The target is a DUF2247 domain-containing protein from Alteromonas.

Target sequence: MELRLCYKTYPFKMNLAAMRQFKTKTNKDLWFTLVSFLETYIANQSKPTITLMRALYQCVDFETASEAFHALVKQGDSSIELEQIQDAMFRVGWRPVEDEDSEFIQPWPLILVDVANEIDQEFRATVSDIKKKEQTG

Starting minibinder sequence: SKELIRELLEMVDMMEDWAPKEIPKARAALRAGKAAGDEEAEEEAQNYLDKLLDYREFLEEVREILEAAQ

Structure prediction before any mutation:
Amino acid sequence: MELRLCYKTYPFKMNLAAMRQFKTKTNKDLWFTLVSFLETYIANQSKPTITLMRALYQCVDFETASEAFHALVKQGDSSIELEQIQDAMFRVGWRPVEDEDSEFIQPWPLILVDVANEIDQEFRATVSDIKKKEQTG
Amino acid sequence: SKELIRELLEMVDMMEDWAPKEIPKARAALRAGKAAGDEEAEEEAQNYLDKLLDYREFLEEVREILEAAQ
Repeated sequence: MELRLCYKTYPFKMNLAAMRQFKTKTNKDLWFTLVSFLETYIANQSKPTITLMRALYQCVDFETASEAFHALVKQGDSSIELEQIQDAMFRVGWRPVEDEDSEFIQPWPLILVDVANEIDQEFRATVSDIKKKEQTG
Repeated sequence: SKELIRELLEMVDMMEDWAPKEIPKARAALRAGKAAGDEEAEEEAQNYLDKLLDYREFLEEVREILEAAQ
């Protein structure tokens, strides 16, 4: 799985090591943080954009979100530093690229929604496949 | 694989260790909001508590599936 923060694409994985890193740094549960954030998005997705974005920013603060991104990305590339993630998270809107057209930089809460959704769907699919094999085996 | 199931059970164990510690805090926050007449604090605490209870039920269902497949 991959996520895009600013101009870079980062590999990411949800596993026990990511959960341990996040809990060590934040004293919070990574899975609950992601699923709760996704649920906040779903509850507000039909509301005006300013209301949705306010709800998302209030659900998880910048520091906690940066630790979630870093914990997940480090599982795919151990060289990625927290400061690199935080710098990318500050960027939003259209940015000129020196030798290309400008690129729209998504705000980090919408990126975290996509990450949370992919993780939730992969986990549920994995559990469903295990259940099916147990029932047919 | 059995290795995958064992890893998922360890993840569930970590999740189940955390959630019960948070539920009493959410209940206390709900009661404090009610006692103060703070409707916003009451709503936030209720939402958090509801999410925690749903999470616990989800984890129980996942554990049952994983343990049946061991």

All structures and binding effects described here were computed, and none was measured in an experiment.

## Candidate 1: Trp18Phe/Lys51Gly

With Trp18Phe/Lys51Gly, the binder was predicted to bind less tightly than the starting design. Phe18 kept the tryptophan's contacts with target Asp29 and Phe32. Lys51 had rested against target Phe32 and hydrogen-bonded to target Ser36 and Thr40, whereas glycine only grazed Phe32. That loss seemed the likelier cause, although the paired substitutions left this open.

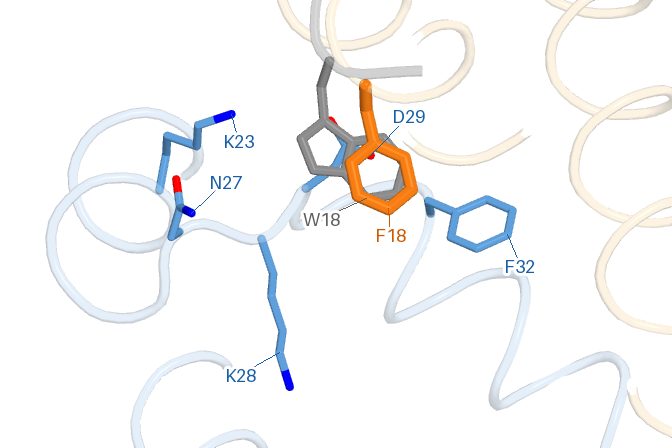
Trp18Phe, with the old side chain in gray, the new one in orange and target residues, including Asp29 and Phe32, in blue. Throughout, dashed lines are the polar contacts of just the one model drawn; the text counts only contacts that most of the models share.

## Candidate 2: Ile65Thr

Ile65Thr on the binder left predicted binding flat. On the second helix, threonine lay against target Val127 and Lys131, as isoleucine had. Both side chains branch close to the backbone, which may have let the smaller, more polar one stand in.

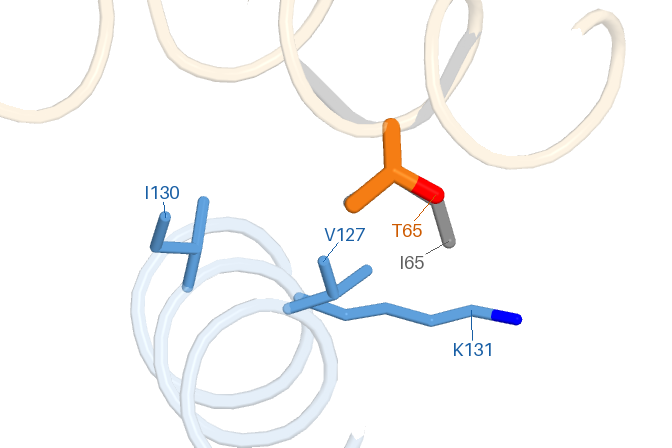
Ile65Thr beside target Val127, Ile130 and Lys131.

## Candidate 3: Glu10Asp/Ala69Gly

The computed result for Glu10Asp/Ala69Gly was essentially unaltered binding. The shorter acid at position 10 still met target Leu16. Near the binder's C-terminus, Gly69 traded alanine's packing against target Glu134 for a backbone hydrogen bond, while binder Leu4 gained contact with target Thr126.

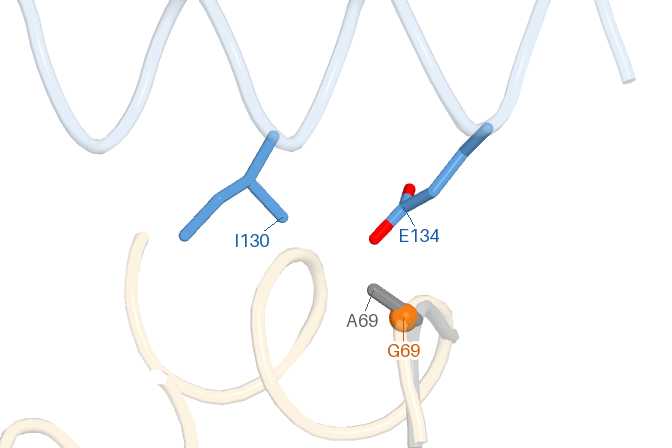
Ala69Gly with target Ile130 and Glu134.

## Candidate 4: Ile5Asn

For the Ile5Asn variant, predicted affinity decreased relative to the best design so far, still the starting sequence. Early in the first helix, Ile5 had packed against target Ile130, which asparagine hardly reached. A polar amide was probably a poor partner for that hydrocarbon side chain.

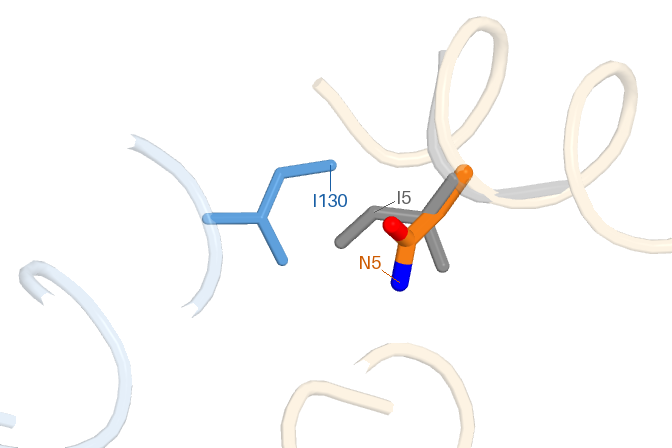
Ile5Asn opposite target Ile130.

## Candidate 5: Leu4Lys/Ile5Arg

With Leu4Lys/Ile5Arg, the modelled binder held the target less tightly. Lys4 made fuller contact with target Thr126 than leucine had, and Arg5 still lay against target Ile130, so the contacts alone did not explain the decline. Placing a charge beside the nonpolar Ile130 may have been costly, but neither substitution was tested alone.

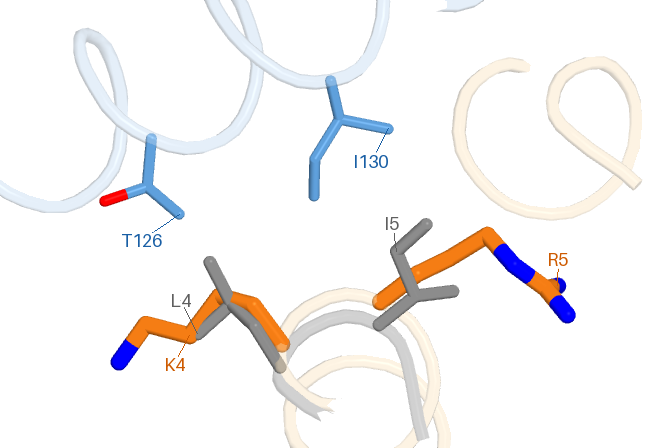
Leu4Lys/Ile5Arg beside target Thr126 and Ile130.

## Candidate 6: Met15Thr/Asp54Arg

Met15Thr/Asp54Arg on the binder raised predicted binding, and this became the best design so far. Met15 had packed against target Met19 and Trp31; threonine instead touched target Asp29 and hydrogen-bonded to it. On the second helix, Asp54 had lacked a steady partner, whereas the longer, positive arginine formed a salt bridge with target Glu39.

Elsewhere, binder Glu7 gained a hydrogen bond to the backbone of target Leu16, binder Glu10 a salt bridge with target Arg20, and binder Met11 a contact with target Trp31. Binder Tyr55 lost its hold on target Asp29. Both substitutions supplied partners for target acids, a plausible benefit, but their contributions could not be separated.

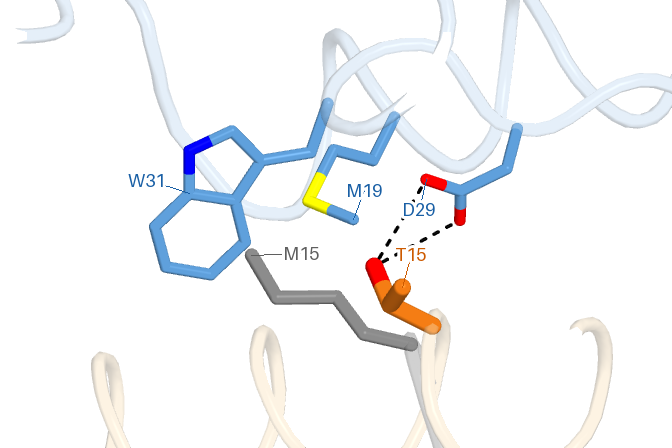
Met15Thr among target Met19, Asp29 and Trp31.

## Candidate 7: Ala68Val

Computed binding for Ala68Val was about the same, so the substitution was not kept. Valine rested on target Glu134 as alanine had, and binder Leu59 picked up a contact with target Trp31. Extra hydrocarbon probably had little to offer a charged glutamate.

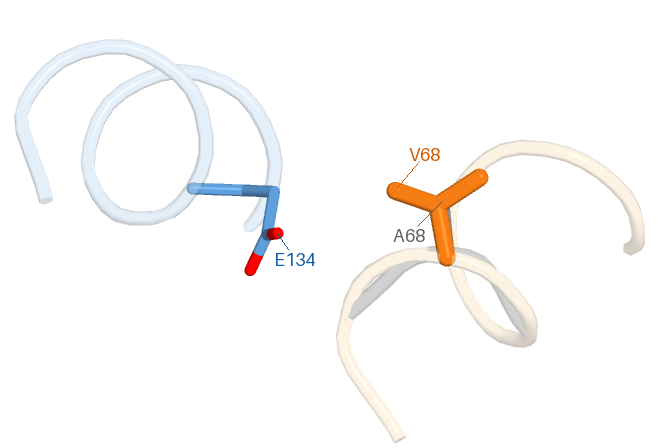
Ala68Val next to target Glu134.

## Candidate 8: Trp18Phe

For the Trp18Phe variant, predicted affinity increased, and the substitution joined Met15Thr/Asp54Arg in the best design so far. The smaller ring kept the contacts with target Asp29 and Phe32. Binder Thr15 now also packed against target Met19 and Trp31, and binder Tyr55 hydrogen-bonded to the backbone of target Phe32, although the contacts that binder Glu7, Glu10 and Met11 had gained in candidate 6 disappeared.

Less bulk may have let the neighboring side chains settle against the target. The result also pointed to Lys51Gly as the liability in candidate 1, though the background sequence had since changed.

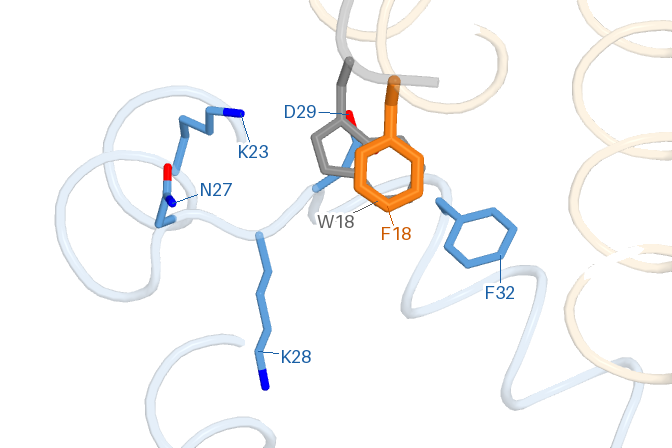
Trp18Phe near target Lys23, Asp29 and Phe32.

## Candidate 9: Phe18Asp/Ile65Ala

With Phe18Asp/Ile65Ala, the binder was predicted to bind far less tightly. Asp18 formed a salt bridge with target Lys23, but gave up target Phe32 and put a negative charge beside target Asp29. Ala65 still touched target Lys131 but no longer reached Val127. Among other shifts, binder Lys51 came away from target Phe32 and binder Thr15 from target Met19. Repulsion and lost packing probably outweighed the new salt bridge, though each substitution's share was unknown.

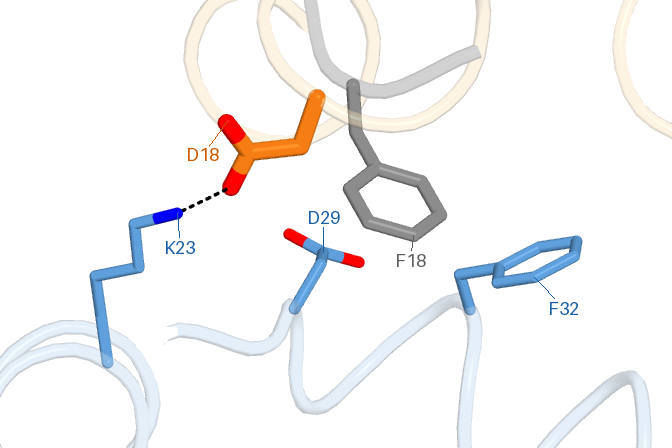
Phe18Asp among target Lys23, Asp29 and Phe32.

## Candidate 10: Tyr48His

Tyr48His on the binder kept modelled binding level with the best design so far. Histidine took over tyrosine's contact with target Phe32, suggesting that a smaller ring served equally well at this point on the second helix.

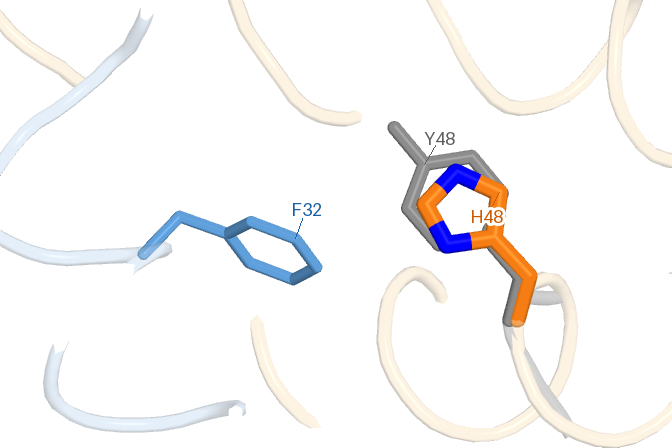
Tyr48His beside target Phe32.

## Candidate 11: Tyr48Arg/Arg54Lys

For Tyr48Arg/Arg54Lys, the computation gave roughly unaltered binding. Arg48 only brushed target Phe32, and binder Tyr55 lost its hydrogen bond to that residue's backbone, while Lys54 preserved the salt bridge with target Glu39. The ring at position 48 thus seemed dispensable, and either positive side chain seemed adequate at 54.

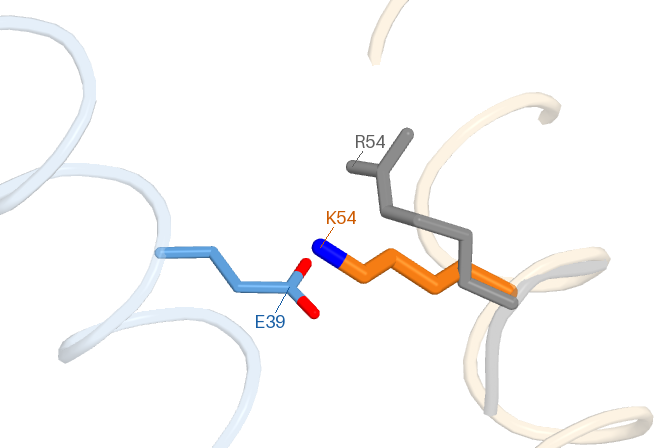
Arg54Lys with target Glu39.

## Candidate 12: Val62Ile/Ala68Phe

The Val62Ile/Ala68Phe variant roughly matched the best design so far in predicted affinity. Ile62 kept valine's contact with target Phe123 and added Val127, while Phe68 lay against target Glu134 as alanine had. Binder Lys51 lost its hydrogen bond to the backbone of target Ser36. The added bulk brought no evident net benefit.

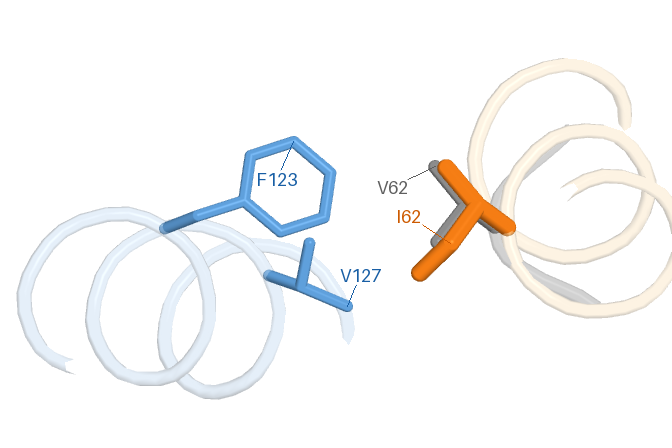
Val62Ile near target Phe123 and Val127.

## Candidate 13: Ile5Val

With Ile5Val, the binder was expected to bind about as tightly as before. Valine retained the contact with target Ile130 despite being one carbon smaller. Read alongside the asparagine and arginine candidates, this suggested that nonpolar character mattered more here than exact size.

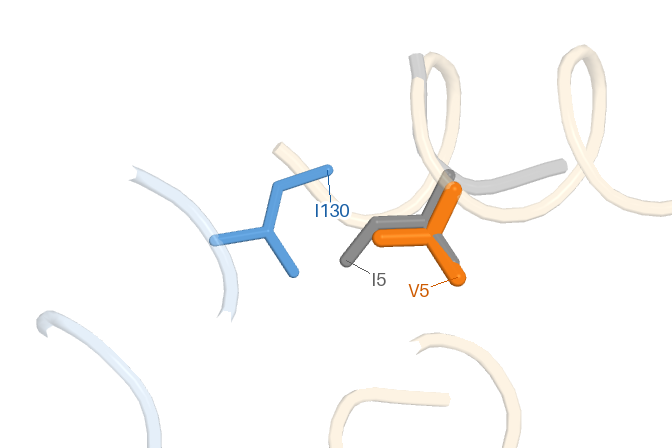
Ile5Val opposite target Ile130.

## Candidate 14: Lys51Glu/Tyr55Phe

Lys51Glu/Tyr55Phe on the binder sent predicted binding sharply down. Glu51 still touched target Phe32 and hydrogen-bonded to Ser36, but lost lysine's bonds to target Thr40 and the Ser36 backbone, and brought a like charge close to target Glu39. Phe55 stayed against target Trp31, Phe32 and Val35 but lacked the hydroxyl to bond with the Phe32 backbone. Binder Thr15 also shifted from target Met19 and Trp31 toward Asp29.

Candidate 11 had lost the same Tyr55 bond without apparent cost, which made the charge reversal the stronger suspect, although it was not isolated.

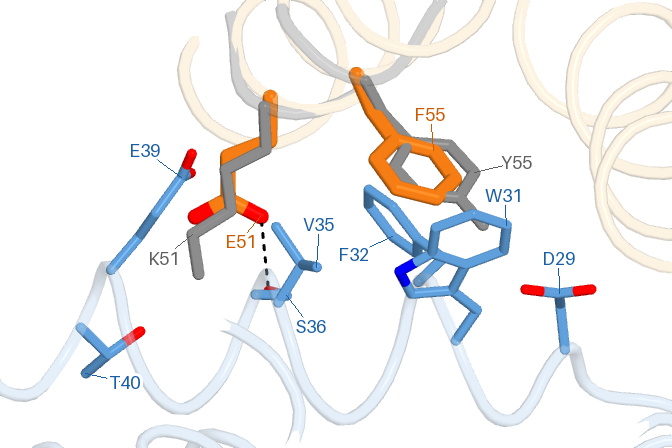
Lys51Glu/Tyr55Phe with target residues including Trp31, Phe32, Ser36, Glu39 and Thr40.

## Candidate 15: Ala68Pro

The computed outcome for Ala68Pro was little change in binding. Proline nearly lost alanine's contact with target Glu134, while binder Leu66 settled against target Ile130. Proline usually disrupts a helix, but so near the chain's end there was probably little to disturb.

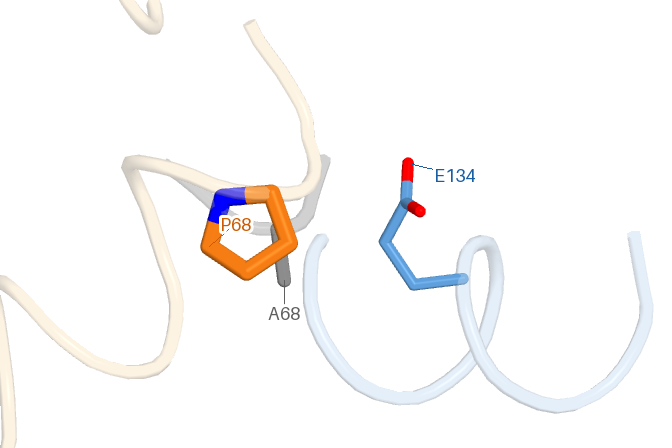
Ala68Pro near target Glu134.

## Candidate 16: Leu66Phe

For the Leu66Phe variant, modelled affinity stayed close to that of the best design so far. Leucine had only skimmed target Ile130, whereas the ring reached target Phe123, Val127 and Ile130. However, binder Leu8 lost target Phe123, and binder Lys51 its bond to the backbone of target Ser36, so gains and losses may have cancelled.

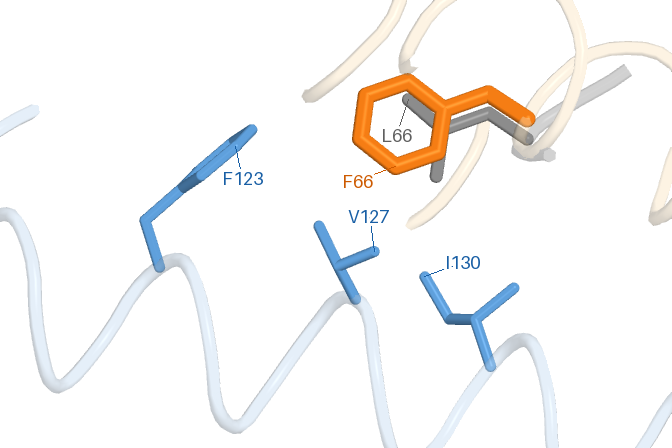
Leu66Phe among target Phe123, Val127 and Ile130.

## Candidate 17: Val62Met

With Val62Met, the binder was predicted to hold the target about as tightly. Methionine kept target Phe123 and extended to Val127, and binder Met11 regained target Trp31. As with isoleucine earlier, the longer reach suggested no advantage over valine.

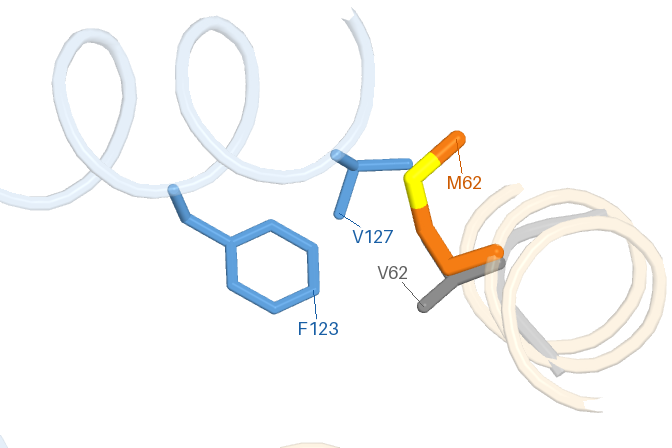
Val62Met beside target Phe123 and Val127.

## Candidate 18: Phe18Leu

Phe18Leu on the binder left computed binding flat and was not adopted. Leucine met target Asp29 and Phe32 just as phenylalanine had, implying that this position suited a moderately sized hydrophobic side chain, aromatic or not.

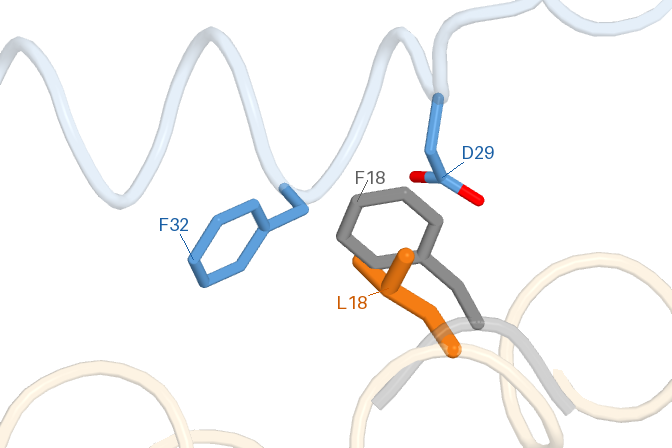
Phe18Leu with target Asp29 and Phe32.

## The final design

The best design overall was candidate 8, carrying Met15Thr/Trp18Phe/Asp54Arg. It was predicted to bind far better than the start, and its interface was modelled with confidence.

Final sequence: SKELIRELLEMVDMTEDFAPKEIPKARAALRAGKAAGDEEAEEEAQNYLDKLLRYREFLEEVREILEAAQ

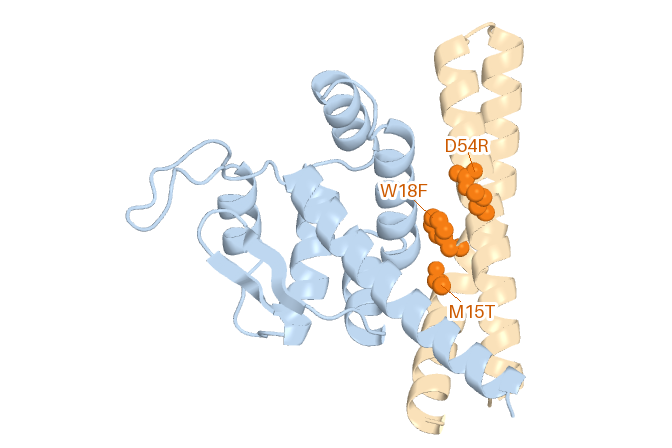
The final complex, with the target in pale blue, the binder in pale orange and the side chains that differ from the start as orange spheres.

## What the predictions favored

The modelled interface centered on target Met19, Trp31 and Phe32, covered by binder residues including Met11, Met14, Thr15, Phe18, Leu52, Tyr55 and Phe58. At binder position 18, the predictions favored phenylalanine or leucine over tryptophan. They also favored polar partners around this patch: Thr15 for target Asp29, Lys51 for target Ser36 and Thr40, and arginine or lysine at 54 for target Glu39, although that evidence came from paired substitutions. Binder position 5 did best with a branched nonpolar side chain against target Ile130.

Binder positions 48, 62, 66 and 68 tolerated change without rewarding it. The changes to avoid were those seen in designs with weaker predicted binding: an acid at 18 or 51 beside the target's own acids, loss of the Lys51 side chain, a polar or charged residue at 5, and possibly trimming position 65 to alanine.